Target, a DUF1697 domain-containing protein from the Terrabacteria group: MPSYAVLLRGVNLGPKRKVPMARLRELLSGMGFDDVRTLLQSGNAVLRASATTPAALAEAIEQALEAEFGMRIGVVVRTGPELDAVIAAHPLADVADNGSRMMALFLSADPDPAALAAFDPVELDPDRVRIGDRVVYQWCPDGVLKAPDIATPMARKWGVTVTGRNWNTVTKLAVMLAD

Starting binder, a 126-residue nanobody: QVQLQESGGGLVQAGGSLRLSCAASGSLNSNNAMGWYRQAPGKEREFVAGITWDGGTNYADSVKGRFTISRDNAKNTVYLQMNSLKPEDTAVYYCAVQYVSEAWGFTGDKDYVDYWGQGTQVTVSS

Predicted structure:
Amino acid sequence: MPSYAVLLRGVNLGPKRKVPMARLRELLSGMGFDDVRTLLQSGNAVLRASATTPAALAEAIEQALEAEFGMRIGVVVRTGPELDAVIAAHPLADVADNGSRMMALFLSADPDPAALAAFDPVELDPDRVRIGDRVVYQWCPDGVLKAPDIATPMARKWGVTVTGRNWNTVTKLAVMLAD
Amino acid sequence: QVQLQESGGGLVQAGGSLRLSCAASGSLNSNNAMGWYRQAPGKEREFVAGITWDGGTNYADSVKGRFTISRDNAKNTVYLQMNSLKPEDTAVYYCAVQYVSEAWGFTGDKDYVDYWGQGTQVTVSS
């Protein structure tokens, strides 16, 4: 059965959006997925499931999360090959020398041309932002706190789920998916 | 720049309690989480507990039920009440600040920490 990375958006930020990782693992296992593991507190799961599309799996998990927790939680799913492709296509690898400061902003879908015309995150920081295949790369040499907030306007203006991970998390997930 | 000053570490018998404090100087963005990591000799620094500006708490499984994190936003200070201490809790405890966002949430990962304190030693004797 194929392996998938499941990335939750915006969990554990405050008292109202609590998703304990133990309950997440129980929920996903109860849906019939195999080898459910979580990484960190930010809602990263790896699981095995019958072959499906990442979009269909994300929708099923979003519905299950809403039923369990009473709130809509955005979900982005990637296969092992898709995550490997994100890593291989890293357009800033020659300059981004600190994985803690290299962000991958995963998208539920690519923006259509009208959405791109309405907001282009590259224009906010042309040296450090690159658009890839359902991912936007952001190099934050002075730390994420000092980098432009591109994720909020992408989510709002593109109408997609946006969830970010630093490069150290991305590479750990890729390793877990290869198991 | 933000500087973090820990206090309250020390030597305690197993089963005892300690309270750690960490005061932040400088300007903190309101979208922060403050928290605690610990590092025992020969081990990697690991997440203990975190608390967001608006009071959302997160705990490592190993300390849940024994440790309580709180914060006083007027003083930019975070506290860790440590009860039922075990020898396995012996470590240097580091105060930490992480920028949080809806895009990546609270992580509990040392690689997302923006500012570190110098650390305070906690030693739990049997």
């Amino acid at each position: 059965m194929p392996s998938y990375a499941v990335l939750l958006r915006g969990v554990n930020l405050g008292p109202k959006r609590k998703v304990p990782m133990a309950r997440l693992r129980e929920l996903l296992s109860g849906m019939g997925f195999d080898d459910v593991r979580t990484l960190l507190q930010s809602g990263n799961a790896v699981l095995r499931a019958s072959a499906t599309t990442p979009a269909a799996l994300a929708e099923a998990i979003e519905q299950a999360l809403e039923a369990e927790f009473g709130m809509r939680i955005g979900v982005v799913v990637r296969t092992g090959p898709e995550l490997d492709a994100v890593i291989a296509a890293h357009p800033l690898a020659d300059v981004a020398d600190n994985g803690s400061r290299m962000m991958a902003l995963f998208l539920s879908a690519d923006p259509d041309p009208a959405a791109l015309a309405a907001f282009d995150p590259v224009e906010l920081d042309p040296d450090r932002v690159r658009i890839g295949d359902r991912v936007v790369y952001q190099w934050c040499p002075d730390g994420v706190l000092k980098a432009p907030d591109i994720a909020t306007p992408m989510a709002r203006k593109w109408g997609v789920t946006v969830t970010g991970r630093n490069w150290n998390t991305v590479t750990k997930l890729a390793v877990m998916l290869a198991d | 720049q933000v500087q973090l000053q820990e206090s309250g570490g020390g030597l305690v018998q197993a089963g005892g309690s300690l309270r750690l404090s960490c005061a932040a100087s400088g300007s903190l963005n309101s979208n922060n989480a403050m928290g605690w990591y610990r590092q025992a000799p020969g081990k990697e620094r690991e997440f203990v507990a975190g608390i967001t500006w608006d009071g959302g708490t997160n705990y490592a499984d190993s300390v849940k039920g024994r440790f309580t994190i709180s914060r006083d936003n007027a003083k930019n200070t975070v506290y860790l009440q440590m009860n039922s201490l075990k020898p396995e809790d012996t470590a240097v405890y580091y105060c930490a600040v992480q920028y949080v966002s809806e895009a990546w949430g609270f992580t509990g990962d040392k690689d997302y920490v923006d500012y570190w304190g110098q650390g305070t030693q906690v030693t739990v004797s049997s």

Residues are numbered sequentially along each chain, not by an antibody scheme. All structures and outcomes here were computed, and none was measured.

The nanobody initially engaged the site mostly through CDR3. Its E102 formed a salt bridge with target R9, W104 lay against target M103, V144 and G164, and D111 and Y112 hydrogen-bonded to the target's N166–T169 stretch. From CDR2, T52 and T57 reached target L13 and K18. Each round was compared with the parent, the best design up to that point.

## Round 1

The Y99→F/S101→M/F106→I/Y112→R variant was predicted to bind far less strongly than the parent. No reliable pose emerged. Among these CDR3 positions, Y112 had the most to lose, with hydrogen bonds to target N166 and T169, but the four mutations could not be separated.

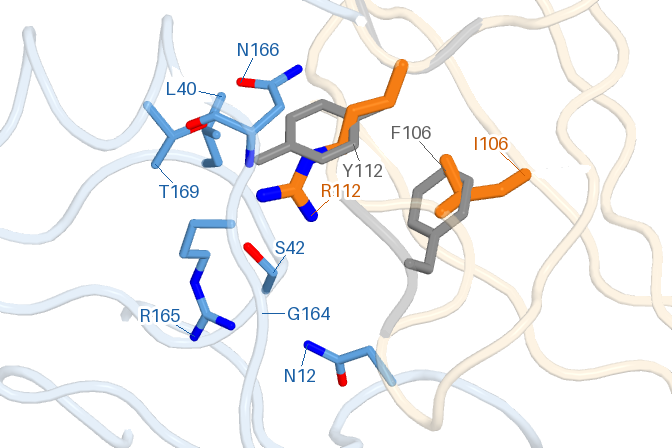
Y112→R and F106→I overlaid on the parent's pose near target S42, N166 and T169, with old side chains gray, new ones orange and target residues blue. Throughout, dashed lines are the polar contacts of just the one model drawn; a bond that most other predictions lack is treated as absent in the text.

## Round 2

For G105→S/F106→M/G108→L/D109→R, modelled binding deteriorated sharply, leaving no trustworthy pose. In the parent, F106 had rested on target Q41 and D109 on target L40. Replacing two glycines while reversing a charge may have disturbed the shape of CDR3.

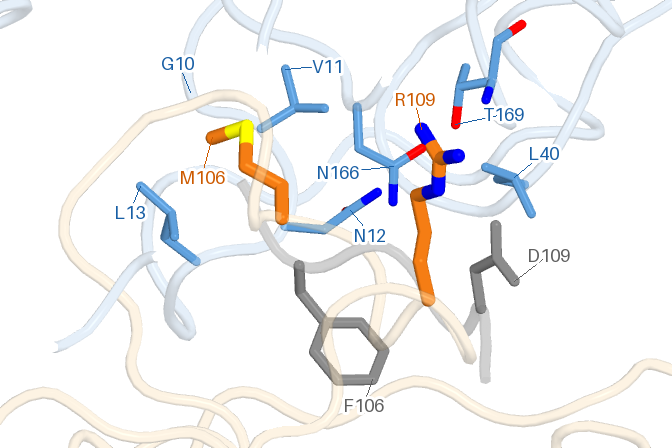
F106→M and D109→R overlaid on the parent's pose near target N12, L13 and L40.

## Round 3

G55→L/D109→Q was a large predicted impairment. The binder could not be placed with confidence. G55 in CDR2 had only grazed target P15, and D109 had leaned on target L40, modest contacts that did not explain the loss.

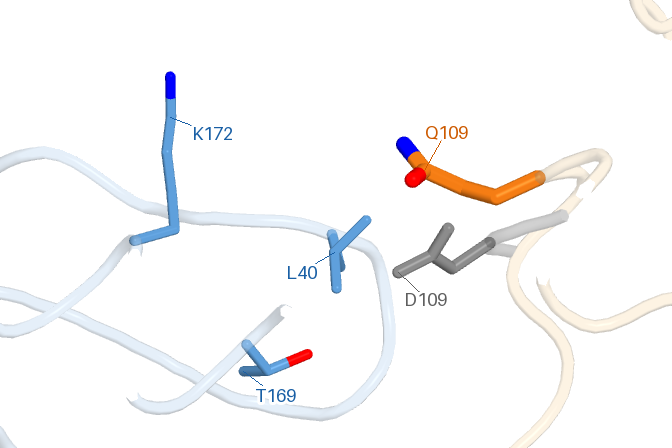
D109→Q with target L40, T169 and K172.

## Round 4

With W104→G/G105→L/F106→L/T107→I, the predicted strength of binding stayed about the same. The pose shifted as W104's packing and T107's backbone bond to target Q41 disappeared. The new L105 brushed target M103 and V144, while L106 settled against target N12, Q41 and S42.

Binder T52 and T57 lost their contacts, but S27 and N29 in CDR1 gained hydrogen bonds to target K146 and L145, and V97 met L145. These gains may have offset the losses. The starting design remained the parent.

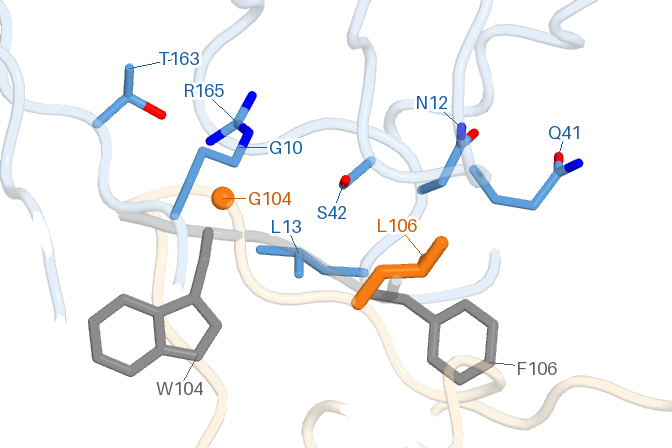
F106→L and W104→G with target N12, Q41, S42 and R165.

## Round 5

With N58→Y/D109→M, predicted affinity fell steeply. No dependable pose was found. N58 in CDR2 had lightly touched target N12, K18 and Q41. This was the third replacement of D109 to fare badly, suggesting that the aspartate mattered, although it never changed alone.

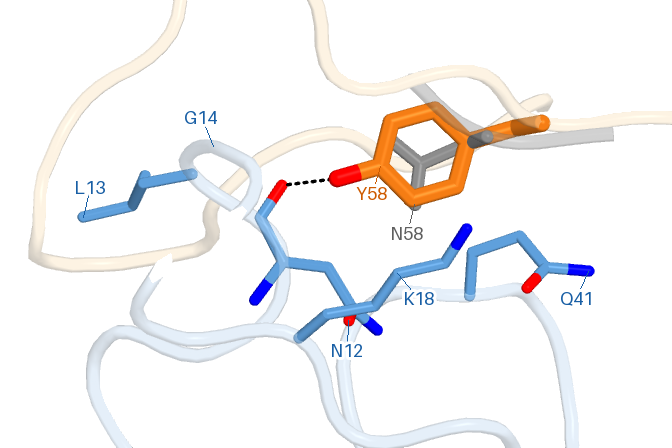
N58→Y with target N12, K18 and Q41.

## Round 6

T107→Q/Y112→T was flagged for a large predicted affinity loss. Q107 preserved the backbone bond to target Q41, but T112 hardly reached target N166 and made none of the tyrosine's hydrogen bonds to N166 and T169. The shorter side chain was the likely cause, and a new contact between binder W104 and target R165 did not compensate.

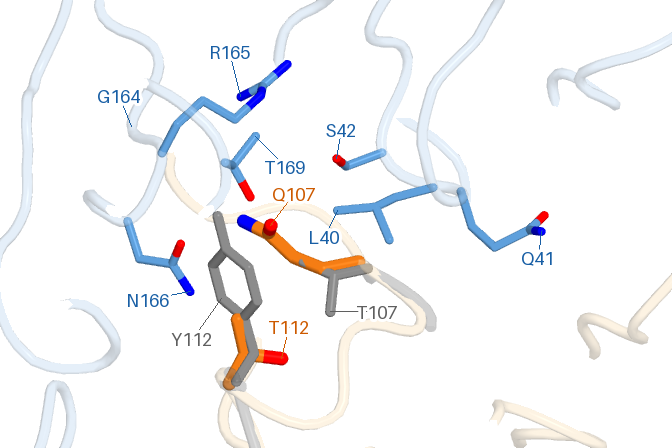
T107→Q and Y112→T with target Q41, N166 and T169.

## Round 7

The E102→L/G105→S variant was predicted to bind more strongly than the parent. L102 gave up the salt bridge to target R9 but kept the backbone bond to G10 and lay against R9, L13 and R17. Where glycine had made only glancing contact, S105 hydrogen-bonded to the backbone of target G10 and V11 and nestled against S42.

A small hydroxyl side chain suits exposed loop backbone, so serine plausibly helped, although it had not rescued round 2. Both mutations were carried forward.

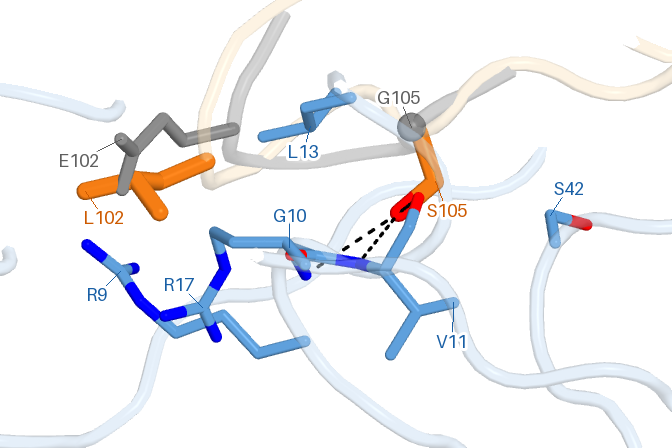
E102→L and G105→S with target R9, G10, V11 and R17.

## Round 8

For G55→H/L102→E, modelled binding improved. The restored glutamate formed salt bridges with both target R9 and R17, while H55, like glycine, only skimmed target P15. Pairing an acid with two arginines was the likelier source of the gain, which suggested that round 7 had owed more to serine than to leucine. This variant became the parent.

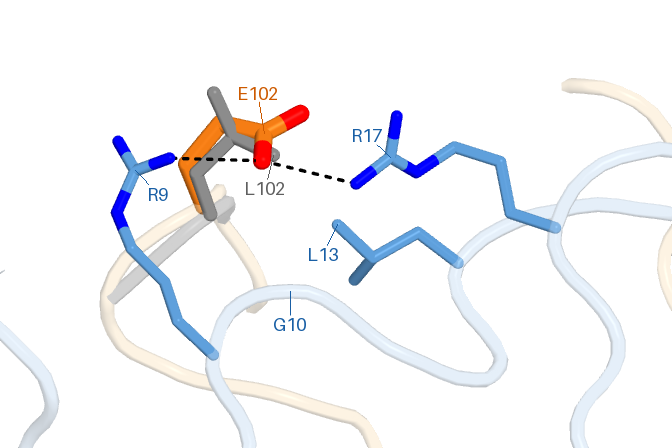
L102→E with target R9, G10, L13 and R17.

## Round 9

T57→L/N58→R/W104→Y/D114→N was a severe predicted impairment, with no credible pose. Binder T57 and N58 had both hydrogen-bonded to target K18, so an arginine there may have met repulsion. W104's broad packing and D114's bond to the target V144 backbone were also at stake.

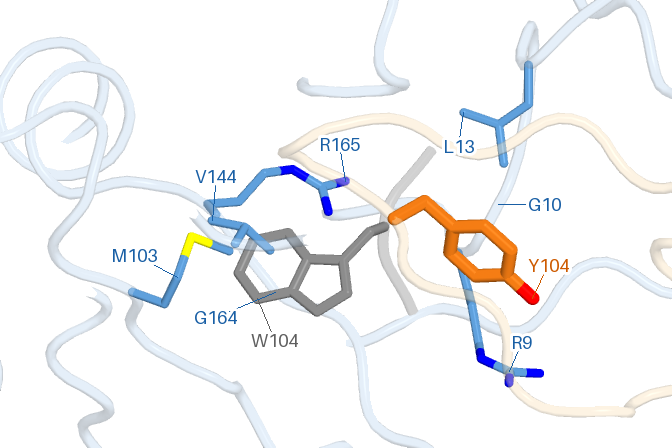
W104→Y with target M103, V144, G164 and R165.

## Round 10

For D54→E/S105→G/D111→Y/D114→Y, the computed strength of binding shrank drastically. The pose became uncertain. Glycine removed the hydroxyl at binder 105, and bulky rings replaced aspartates that had bonded to target N166, N168 and V144. D54 had been peripheral, making the CDR3 mutations the likelier culprits.

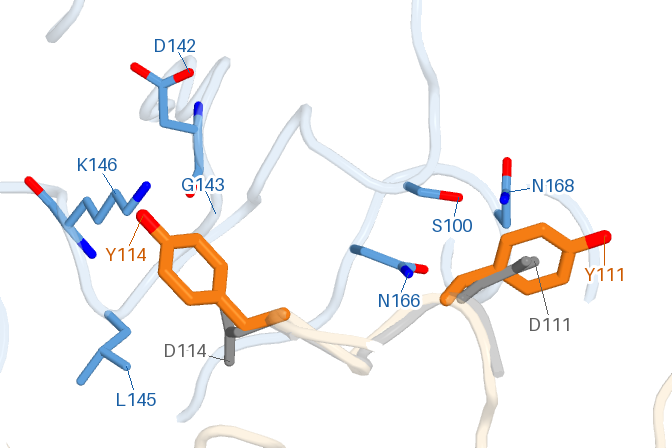
D114→Y and D111→Y overlaid on the parent's pose near target L145, N166 and N168.

## Round 11

With G56→A/Y99→W, expected affinity dropped a long way, and no convincing pose remained. Y99 had sat against target V144 and L145, where tryptophan may have been too large. Alternatively, CDR2 may have needed the flexibility of G56, which lay near target G14 and P15.

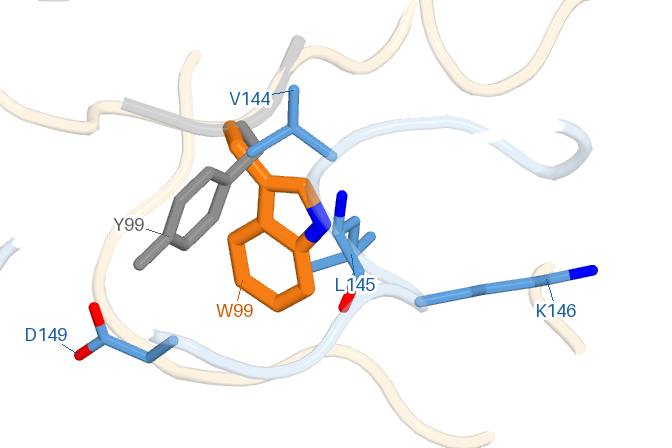
Y99→W overlaid on the parent's pose near target V144, L145 and K146.

## Round 12

V100→M/D111→E raised a flag for a large loss of predicted affinity. M100 still contacted target L13. E111 kept the backbone bond to target N166 and gained a salt bridge to K172, but lost the hydrogen bond to N168. Aspartate's shorter reach may have fitted better, though methionine could also have contributed.

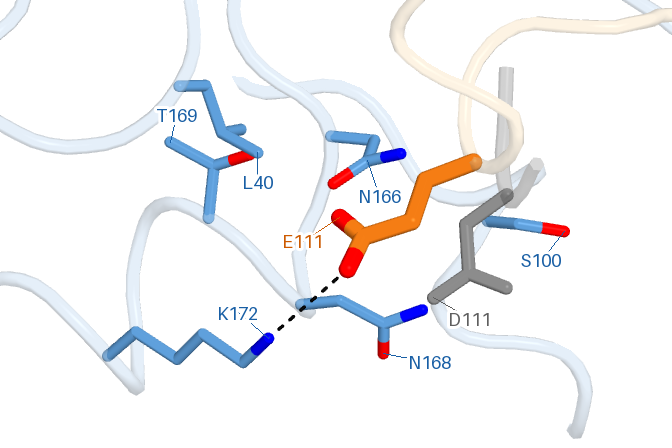
D111→E with target N166, N168 and K172.

## Round 13

The Y99→W/S105→K/D111→N/D114→E variant appeared, by prediction, to bind much more weakly than the parent. It had no reliable pose. Lysine was probably too long for serine's place beside target V11 and S42, but the mutations also disturbed residues facing target L145 and N168.

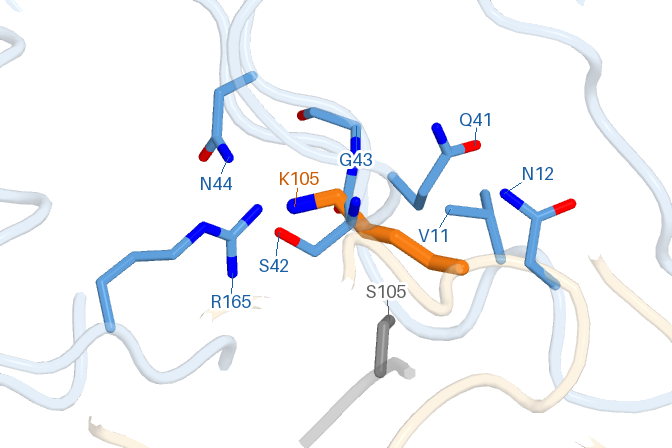
S105→K overlaid on the parent's pose near target V11, S42 and R165.

## Round 14

For Y112→R/Y115→D, modelled binding worsened greatly, and no placement was secure. Two CDR3 rings were lost, one bonded to target N166 and T169, the other resting against target L145 and K146. Charged side chains were probably poor substitutes for those flat surfaces.

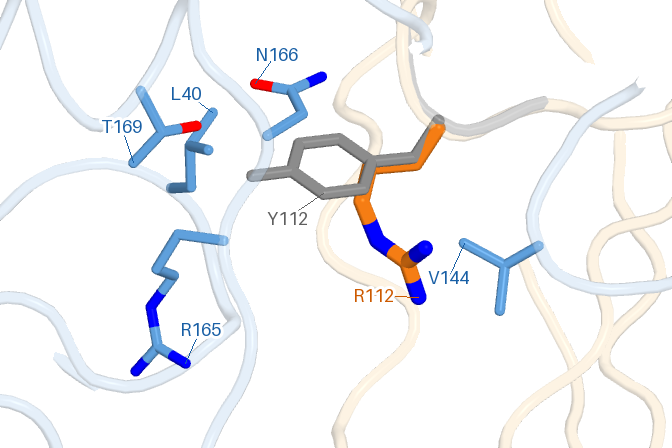
Y112→R overlaid on the parent's pose near target R165, N166 and T169.

## Round 15

S105→L/D111→H was another large predicted impairment, without a dependable pose. Leucine could not supply serine's side-chain hydrogen bonding to the target G10–V11 backbone, and histidine removed the acid beside target N168. Either could have been responsible.

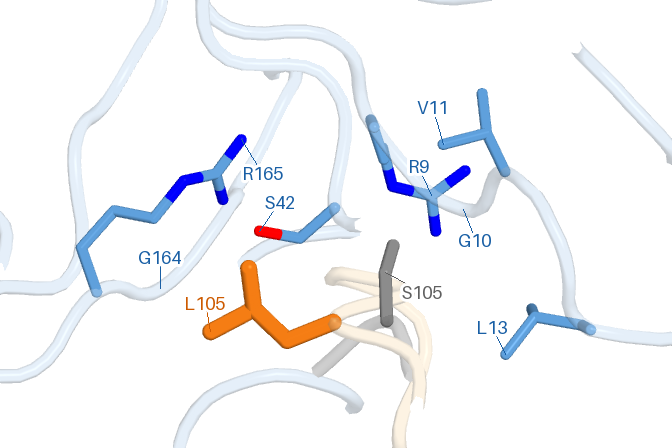
S105→L overlaid on the parent's pose near target G10, V11 and S42.

## Round 16

With H55→F/W104→Y, predicted binding strength declined. F55 stayed at the fringe by target P15. Y104 retained contact with target M103, L105, V144 and G164 but no longer reached R165. Its hydroxyl may have suited this largely hydrophobic pocket poorly, though the mutation was not isolated.

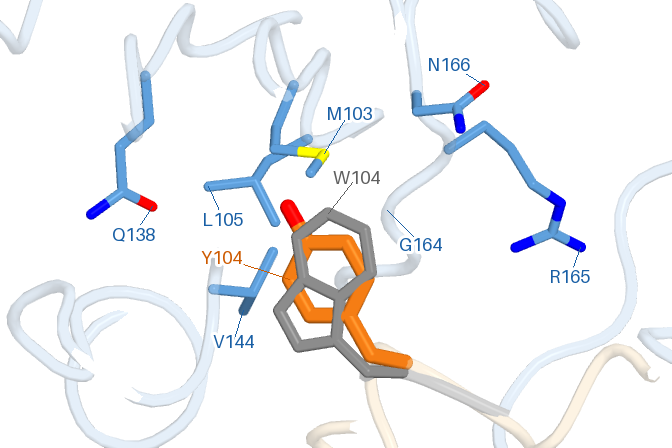
W104→Y with target M103, L105, V144 and R165.

## Round 17

With Y99→H/W104→F/F106→Y/T107→I, predicted affinity rose. F104 fitted among target M103, L105, V144 and A151. Y106, replacing a loosely engaged phenylalanine, lay against target S42, G164 and R165 and hydrogen-bonded to the last two. I107 traded the backbone bond to target Q41 for packing against L13, while H99 maintained contact with target V144 and L145.

The pose shifted much as in round 4, which also carried T107→I. Binder T52 and T57 let go, while S27, L28 and V97 engaged target L145 and K146. Matching a nonpolar ring to the pocket and a polar ring to its edge plausibly helped, but credit belonged to the set, and all four mutations were kept.

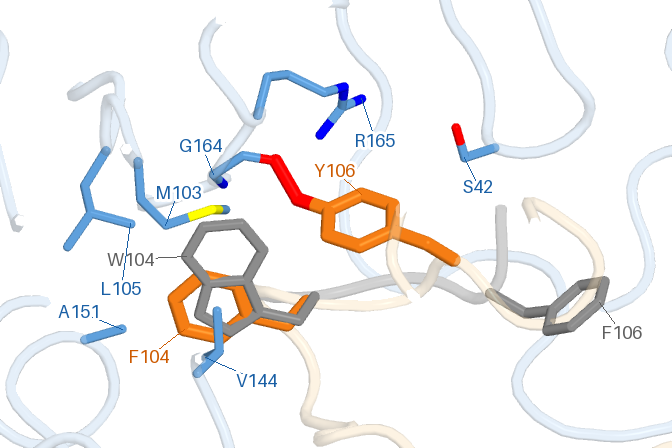
W104→F and F106→Y with target M103, V144, G164 and R165.

## Round 18

F104→D/I107→M/D111→E/Y112→P was flagged for a steep predicted affinity loss. No trustworthy pose survived. Aspartate put a charge at the position facing the hydrophobic pocket, and proline removed the ring that had bonded to target N166 and T169. D111's network and I107's contact with target L13 were also at risk.

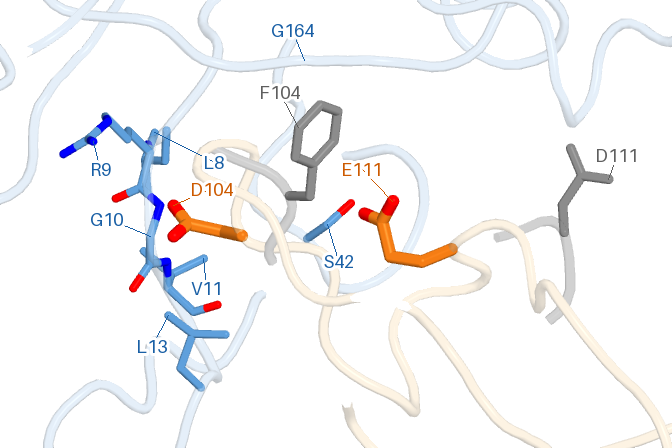
F104→D and D111→E overlaid on the parent's pose near target R9, S42 and G164.

## What the predictions favored

The best design came from round 17: QVQLQESGGGLVQAGGSLRLSCAASGSLNSNNAMGWYRQAPGKEREFVAGITWDHGTNYADSVKGRFTISRDNAKNTVYLQMNSLKPEDTAVYYCAVQHVSEAFSYIGDKDYVDYWGQGTQVTVSS

It carried G55→H/Y99→H/W104→F/G105→S/F106→Y/T107→I and was predicted to bind far better than the start, with a confidently modelled interface.

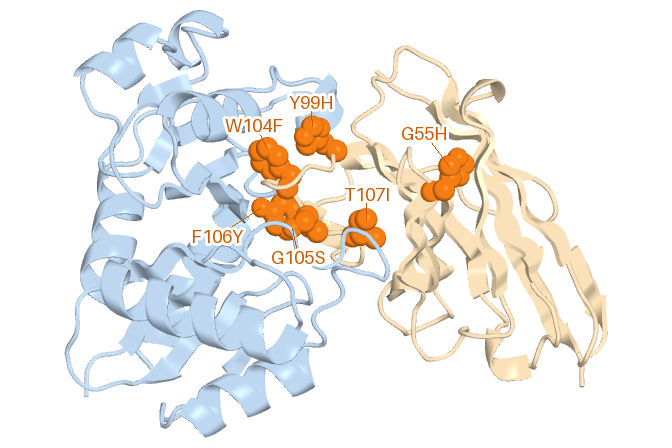
The final complex, with the target pale blue, the binder pale orange and side chains that differ from the start as orange spheres.

The predictions favored an interface carried by CDR3: an acid at binder 102 facing target R9, phenylalanine at 104 in the hydrophobic pocket, and serine at 105 against the target G10–V11 backbone. Tyrosine at 106 suited target G164 and R165, while V100 and I107 covered target L13. Binder D111 and Y112 held the target's polar N166–T169 stretch, and L28, V97, H99, D114 and Y115 surrounded target L145.

Every variant that replaced D109, D111, Y112 or D114 fared far worse, as did those with tryptophan at 99 or aspartate at 104. Since mutations always came in groups, these were warnings rather than isolated effects. The predictions favored preserving that polar network, even against conservative swaps, and keeping charge out of the pocket.